# Tuning a minibinder against RaiA

The target is the bacterial ribosome-associated translation inhibitor RaiA.

Target sequence: MIEAITITGIKYDLDDTTKKYVTKKIGRLDRYLPKHARKSVTADVRLKEVNKDHGNKYEAEVVLTVPGGVVEASDSTVNMLAAVDIVEMKLMTQLRKYKQATMPHVGSRGVLSRFKRSYARES

Starting binder: GKDEEFVRLVEEFIRKARKYRNNPKVRELLERLERAAEEYKRAAREGDDREKARVIVEIQKIRSNLMEYVWEDEELQRLAIRIIYAGS

The two are predicted to dock like this:
């Protein structure tokens, strides 16, 4: 489970039920990372109430800091917990791509997949 | 309408997730999801908006637990997102 999670309410009253829900849903996202990234991942969660004029919209924004970069997603709905669910799903998709991009290929070239060409083109 | 779209998406998710039934946890969750989909249809026919809201919460919880086991399936991920929006 991700241990470094910060949850901030922005013009949104953050109660214990919502904190527990977010911690459970976002905190389990480390399982979708390669092993070496799991211990260093951090999560910054921002929960906002927006556009009060025509009914409330609730925005969830999550930023995961991982080795080599940042994975982030946001969404808004009429229900804060639904917004968190959508953001979790979006992050799962991005973490799968991150894991695939950082793992050696294993197919028919299994062990040799770590043999890489060094093109020292740095721009 | 909205009730029919939500149920259609949930039932499609169940159908496409059946290939993972060799996992007993997935099989149990799919059985629960099937029962919850039937509860939703009954509440919708009866116009019971409070029961519909309760069952939507239950369906979304079961769907979320299922995704822990099938998260690599892109089609199920897309269905799950549509179910979340349709039940919002």
């Amino acid at each position: 489970m991700i241990e470094a999670i910060t949850i901030t309410g922005i013009k949104y009253d953050l109660d214990d039920t919502t904190k527990k829900y977010v911690t459970k849903k976002i905190g389990r996202l480390d399982r979708y990372l390669p092993k070496h990234a799991r211990k260093s991942v951090t999560a910054d969660v921002r929960l906002k109430e927006v556009n009060k004029d025509h009914g409330n919209k609730y925005e969830a924004e999550v930023v995961l800091t991982v080795p080599g970069g940042v994975v982030e997603a946001s969404d808004s709905t009429v229900n804060m917990l639904a917004a968190v669910d959508i953001v979790e799903m979006k992050l799962m998709t991005q973490l799968r791509k991150y894991k695939q991009a950082t793992m050696p290929h294993v197919g028919s070239r299994g062990v040799l997949s770590r043999f890489k060409r060094s093109y020292a083109r740095e721009s | 309408g909205k009730d029919e779209e939500f149920v259609r998406l949930v039932e499609e998710f169940i159908r496409k997730a059946r290939k993972y039934r060799n996992n007993p946890k997935v099989r149990e969750l799919l059985e629960r999801l099937e029962r919850a989909a039937e509860e939703y249809k009954r509440a919708a026919r009866e116009g019971d908006d409070r029961e519909k809201a309760r069952v939507i919460v239950e369906i979304q919880k079961i769907r979320s637990n299922l995704m822990e086991y099938v998260w690599e399936d892109e089609e199920l991920q897309r269905l799950a997102i549509r179910i979340i929006y349709a039940g919002s």

Every structure and change in binding described here is a computer's prediction rather than an experimental finding.

Step 1. What do K61->E and E68->Q do to the binder? K61 has no lasting target contact, while E68 forms salt bridges with the target's R28 and R31. Prediction: the pair strengthens binding and becomes the baseline. Q68 lies against R28 and hydrogen-bonds to R31, so a neutral amide can serve these arginines. E61 finds no steady partner, though removing a positive charge may suit this basic surface.

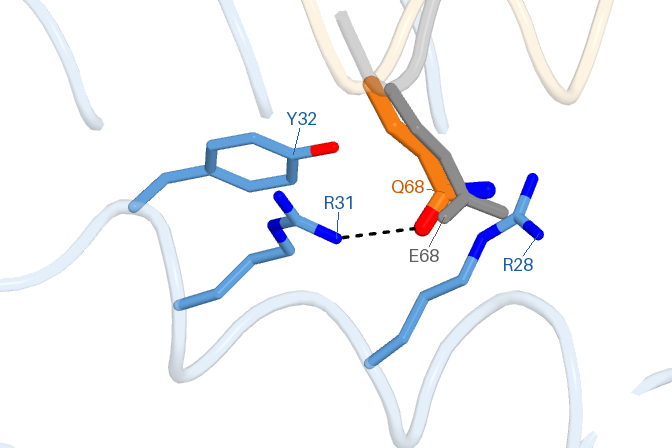
Binder substitution E68->Q beside target R28, R31 and Y32, with the old side chain gray, the new one orange and target residues blue. The close-ups each come from a single predicted structure, whose polar contacts are dashed; the discussion ignores those that don't recur across predictions.

Step 2. How does the binder respond to shorter acids, E72->D and E74->D? Both glutamates rest against the target's R96, and E74 forms a salt bridge with it. Prediction: binding weakens, so the baseline stands. D72 still touches R96 and D74 keeps the bridge, but the packing at 74 disappears, perhaps because aspartate is one carbon shorter.

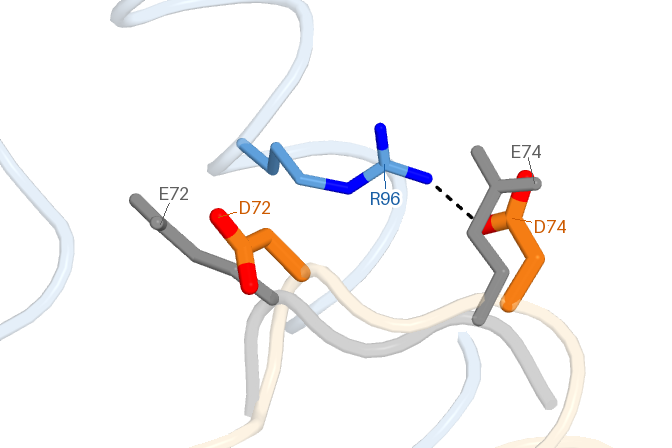
E72->D and E74->D with target R96.

Step 3. What about A80->S with Y85->R? A80 grazes the target's M89, while Y85 hydrogen-bonds to target D75 and leans on T77 and I86. Prediction: this is a much better binder, and the new baseline. S80 sits against M89, and R85 forms a salt bridge with D75 while still touching I86. The charge pair plausibly outweighs having target K90 nearby, although either substitution could contribute.

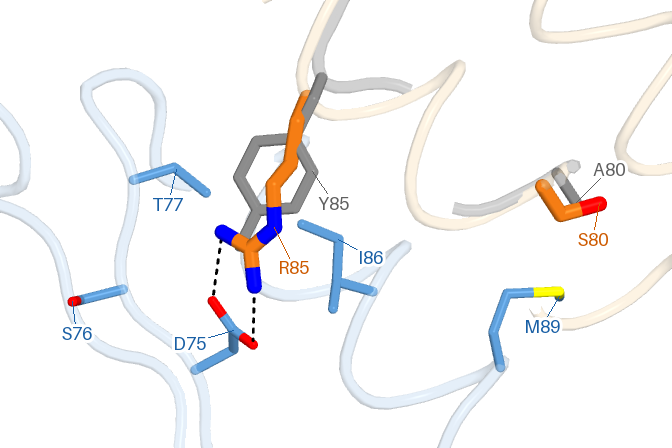
Y85->R and A80->S with target D75, S76, T77, I86 and M89.

Step 4. What follows from W71->R, Q77->W, R85->V and S88->M? W71 nestles against the target's Y32, M92 and R96, and Q77 hydrogen-bonds to target T93 and the M89 backbone. R85 pairs with target D75, while S88 skims V78, N79 and A82. Prediction: the set is severely damaging and is dropped. No reliable binding arrangement emerges. Losing both an aromatic contact and a salt bridge is a possible cause.

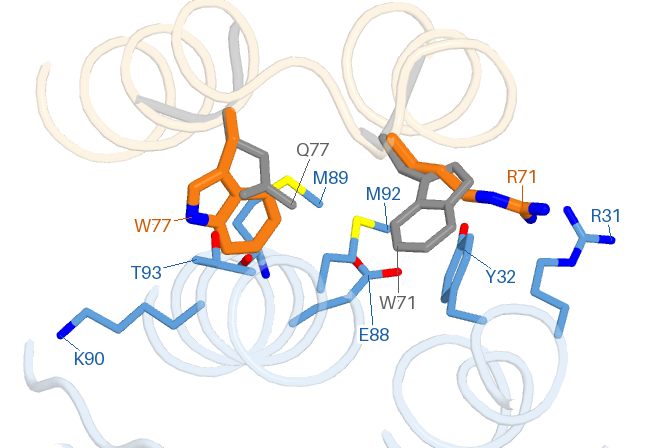
W71->R and Q77->W laid onto the earlier design's pose, near target Y32, M89, M92 and T93.

Step 5. Where do E61->L, W71->Y, Q77->A and S80->A lead? E61 has no steady partner, W71 covers the target's Y32, M92 and R96, Q77 bonds to target M89 and T93, and S80 touches M89. Prediction: binding weakens sharply, and the baseline stays. Y71 and A80 keep the same neighbors, L61 contacts nothing steadily, and A77 loses the hydrogen bonds. These modest contact changes do not fully explain so large a drop.

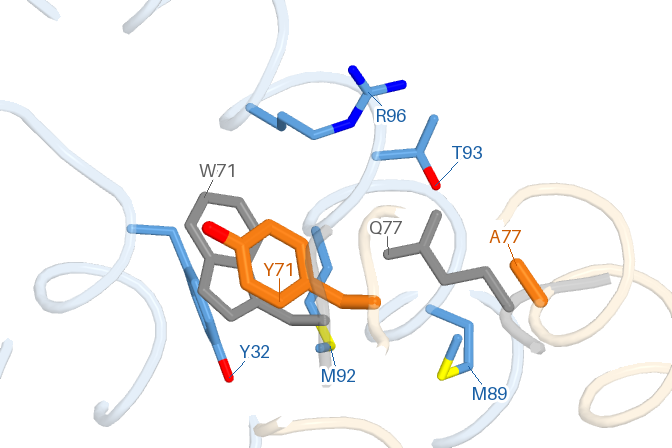
W71->Y and Q77->A with target Y32, M89, M92, T93 and R96.

Step 6. How do R63->K, M67->L, E74->M and I84->M fare? R63 sits near the target's like-charged K25, M67 touches target M89, and E74 pairs with target R96. I84 rests on the target's A82, D85 and I86. Prediction: the result is a far poorer binder and is set aside. Its placement is uncertain. The lost acid or the reshaped hydrophobic side chains could be responsible.

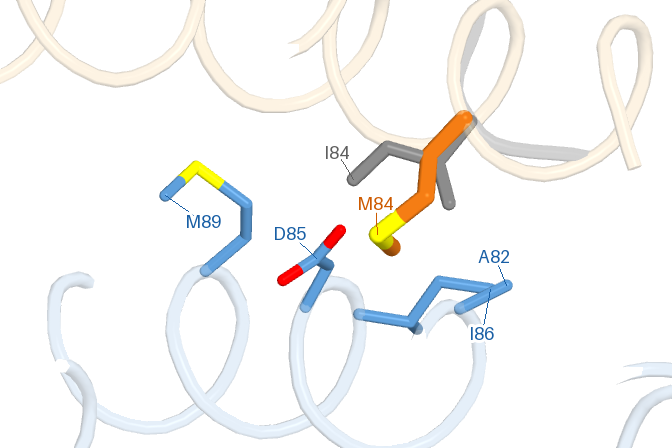
I84->M laid onto the earlier design's pose, with target A82, D85, I86 and M89.

Step 7. What happens with V57->F, Y69->E, Q77->K and S88->A? V57 and Y69 make no lasting target contact, Q77 bonds to the target's M89 and T93, and S88 brushes target V78, N79 and A82. Prediction: the combination is advantageous and becomes the baseline. K77 lies along M89 and target M92 and keeps the T93 bond, despite nearby target R96. Binder E74 also gains a hydrogen bond and packing with T93. The other three add no contacts, so better coverage of this helix may explain the gain, but no substitution is isolated.

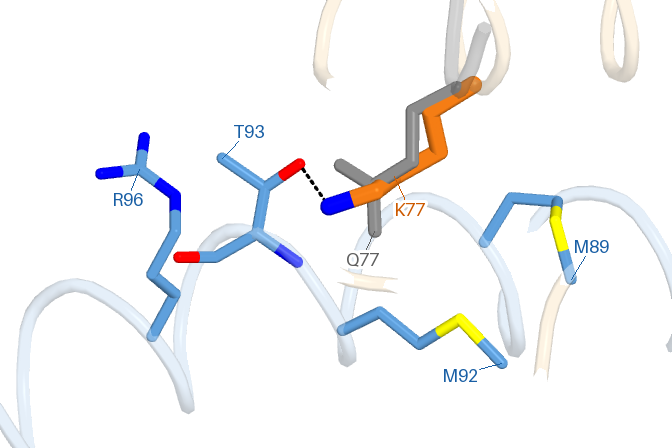
Q77->K with target M89, M92, T93 and R96.

Step 8. What is the effect of W71->L with R85->Y? W71 spans the target's Y32, M92 and R96, and R85 pairs with target D75. Prediction: binding is greatly weakened, so neither is kept. L71 no longer reaches Y32, Y85 offers D75 only a hydrogen bond, and binder E74 loses target T93. A smaller hydrophobic face and a missing charge pair probably both matter.

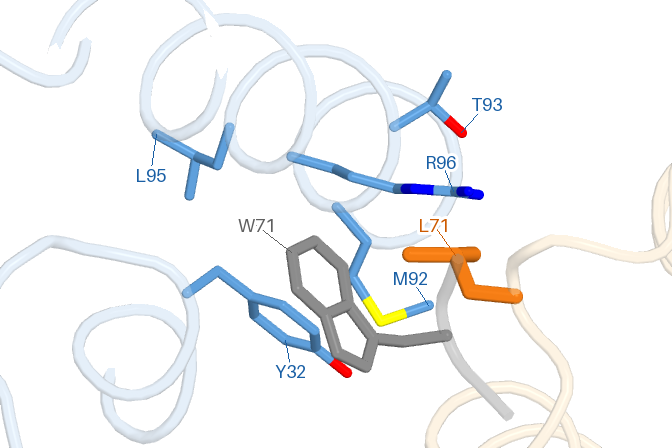
W71->L with target Y32, M92, T93, L95 and R96.

Step 9. And E72->R with S80->Y? E72 touches the target's R96, and S80 touches target M89. Prediction: the pair is highly damaging and is discarded. The binder has no dependable placement. R72 may repel R96, and tyrosine may be too bulky beside M89.

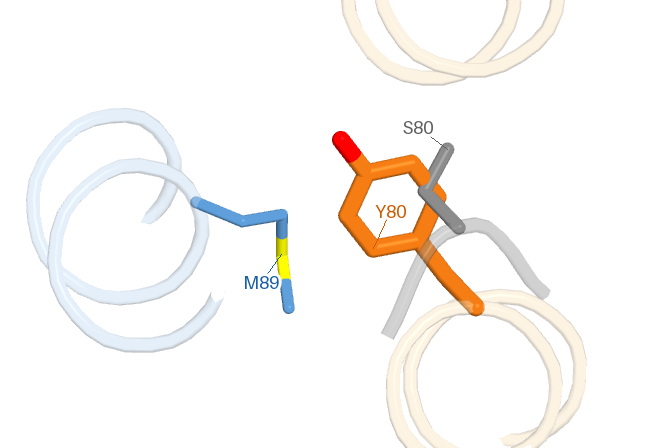
S80->Y with target M89.

Step 10. What comes of E61->D, R63->K, W71->L and E74->Y? In this baseline, E61 forms salt bridges with the target's K24 and K25, and R63 lies near K25. W71 covers target Y32, M92 and R96, while E74 engages T93 and R96. Prediction: this is a much poorer binder, leaving the baseline in place. No trustworthy complex results, possibly because two of R96's partners change at once.

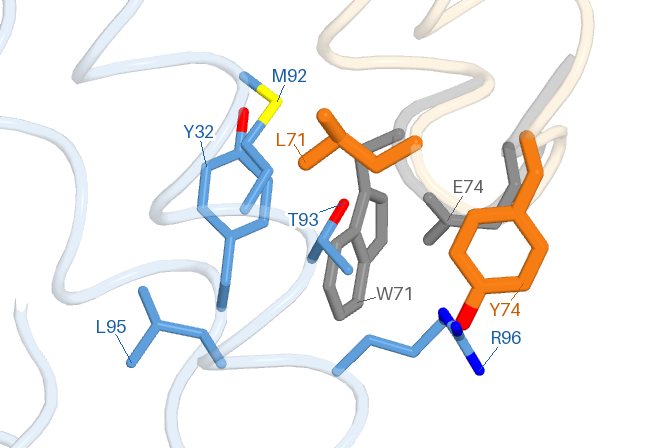
W71->L and E74->Y laid onto the earlier design's pose, with target Y32, M92, T93, L95 and R96.

Step 11. How does S80->T combine with R85->A? S80 meets the target's M89, and R85 contacts target D75 and I86. Prediction: together they weaken binding greatly and are not retained. The binding arrangement is again uncertain. Alanine cannot bridge to D75, and branched threonine might crowd M89.

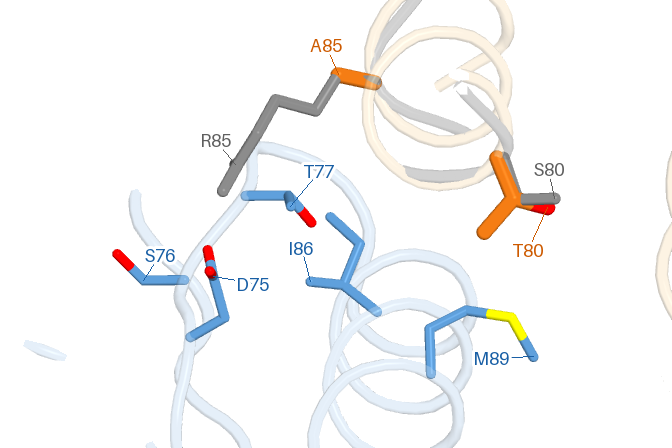
R85->A and S80->T laid onto the earlier design's pose, with target D75, S76, T77, I86 and M89.

Step 12. What do Q68->M and K77->A change? Q68 contacts the target's R28 and R31, and K77 contacts target M89, M92 and T93. Prediction: the pair is tolerated, with about equal binding, and the baseline stays. M68 lies against both arginines and makes a backbone hydrogen bond with R31. A77 keeps only faint contact, and binder E74 loses T93. Either K77 is dispensable or M68 compensates.

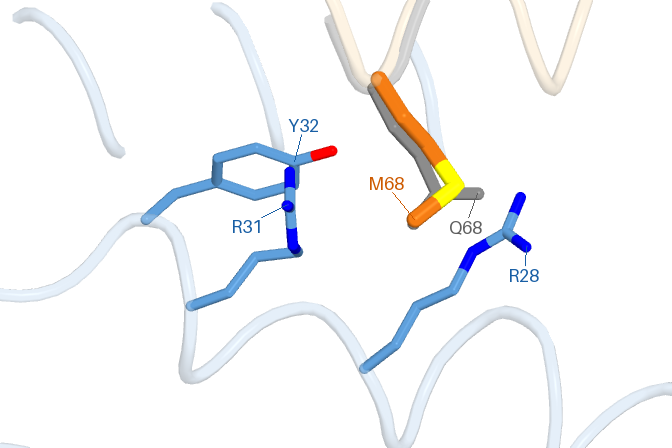
Q68->M with target R28, R31 and Y32.

Step 13. What about Q68->E, W71->Y, K77->A and S80->A together? Q68 meets the target's R28 and R31, W71 covers target Y32, M92 and R96, and K77 and S80 both touch target M89. Prediction: the set is damaging and is dropped. Y71 and A80 keep their neighbors, while A77 hardly reaches the target. E68 bridges both arginines, but binder E61 loses target K24 and binder S64 loses R28, so the new bridges may come at a cost nearby.

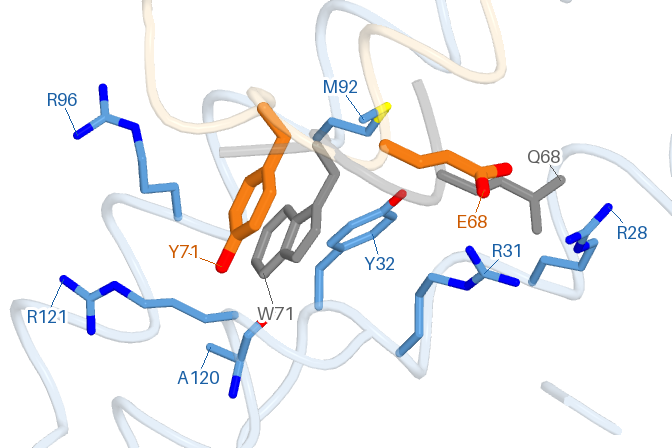
W71->Y and Q68->E with target R28, R31, Y32, M92 and R96.

Step 14. How does Q68->E behave alongside Y40->F? Q68 touches the target's R28 and bonds to R31, while Y40 has no steady target contact. Prediction: binding weakens, and the baseline holds. The binder shifts, with E68 now engaging target R31, Y32 and R96, and binder W71 gaining neighbors. Binder E61 and S64 lose bonds to target K24 and K25, respectively. Glutamate seems the likelier cause, though F40 could act indirectly.

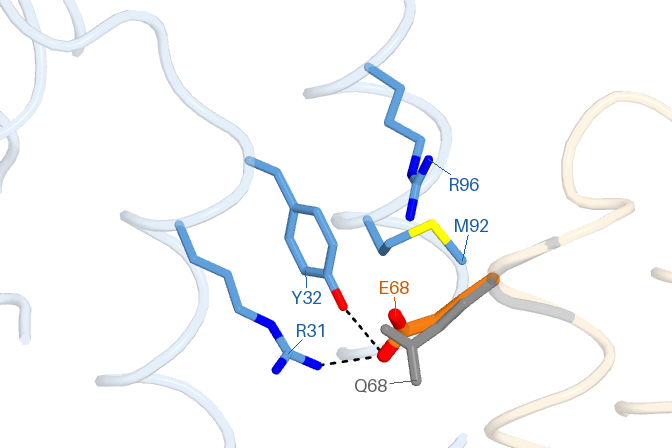
Q68->E with the old binder laid onto the new pose, near target R31, Y32, M92 and R96.

Step 15. What results from E74->D with A88->K? E74 engages the target's T93 and R96, and A88 skims target V78, N79 and A82. Prediction: this is a poorer binder and is not kept. K88 reaches V78, but D74 retains only the R96 salt bridge, and binder K77 trades its T93 hydrogen bond for packing. As in step 2, glutamate's length appears useful.

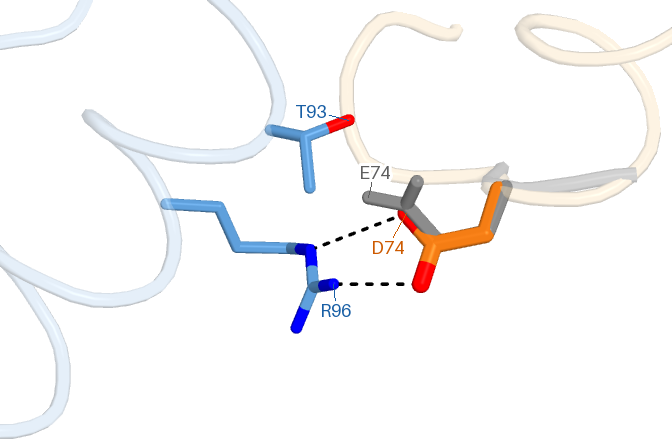
E74->D with target T93 and R96.

Step 16. What do A37->L and K77->S bring? A37 has no lasting target contact, while K77 touches the target's M89 and M92 and bonds to T93. Prediction: binding is essentially unchanged, and the baseline remains. L37 adds no contact, S77 only brushes the target, and binder E74 loses T93. Relief from repulsion by target R96 may offset the lost contacts.

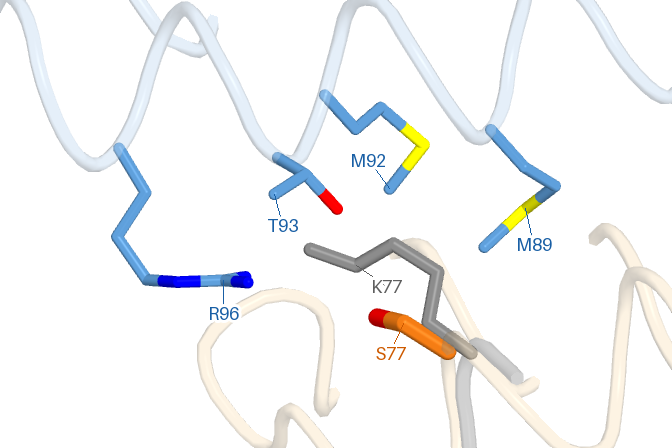
K77->S with target M89, M92, T93 and R96.

Step 17. How does Q68->E pair with W71->K? Q68 contacts the target's R28 and R31, and W71 covers target Y32, M92 and R96. Prediction: the pair is severely damaging and is discarded. E68 bridges both arginines, but binder E61 loses target K24, and K71 only grazes R96. Lysine probably cannot replace the broad ring, and it brings positive charge to a basic patch.

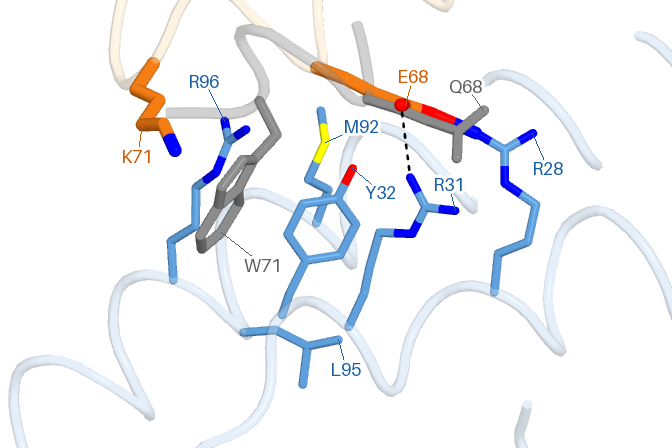
Q68->E and W71->K with target R28, R31, Y32, M92, L95 and R96.

The best design is the baseline from step 7, carrying K61->E, E68->Q, A80->S, Y85->R, V57->F, Y69->E, Q77->K and S88->A. It is a far better predicted binder than the start, with a confidently modelled interface.

Final binder: GKDEEFVRLVEEFIRKARKYRNNPKVRELLERLERAAEEYKRAAREGDDREKARVIFEIQEIRSNLMQEVWEDEELKRLSIRIIRAGA

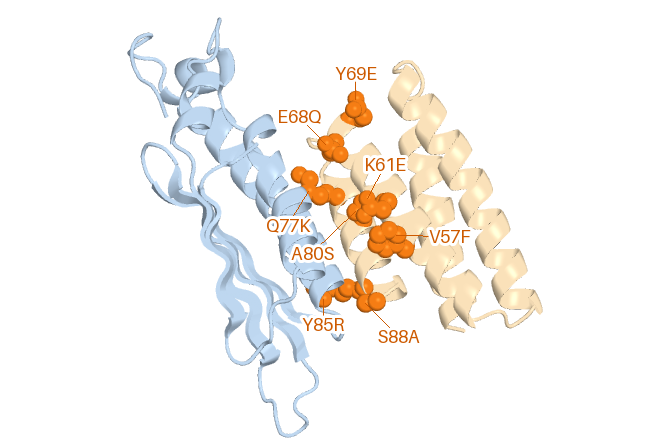
The final complex, with the target pale blue, the binder pale orange and side chains that differ from the start as orange spheres.

What does RaiA want from a binder? Substitutions always came in groups, so each preference is an inference. The predictions favor tryptophan at binder position 71 against target Y32, M92 and R96, arginine at 85 facing target D75, and glutamate at 74 reaching target T93 and R96. Binder M67, I81 and I84 supply hydrophobic contact along the target helix bearing I86 and M89, with a small serine at 80. Binder E61 and S64 meet the target's basic K24, K25 and R28, while position 68 does best with neutral glutamine or methionine. Position 77 is more forgiving, accepting lysine, alanine or serine.

The predictions argue against replacing binder W71 or R85, shortening E74, or combining bulk at 80 with positive charge at 72. They also disfavor glutamate at 68, however attractive its salt bridges look.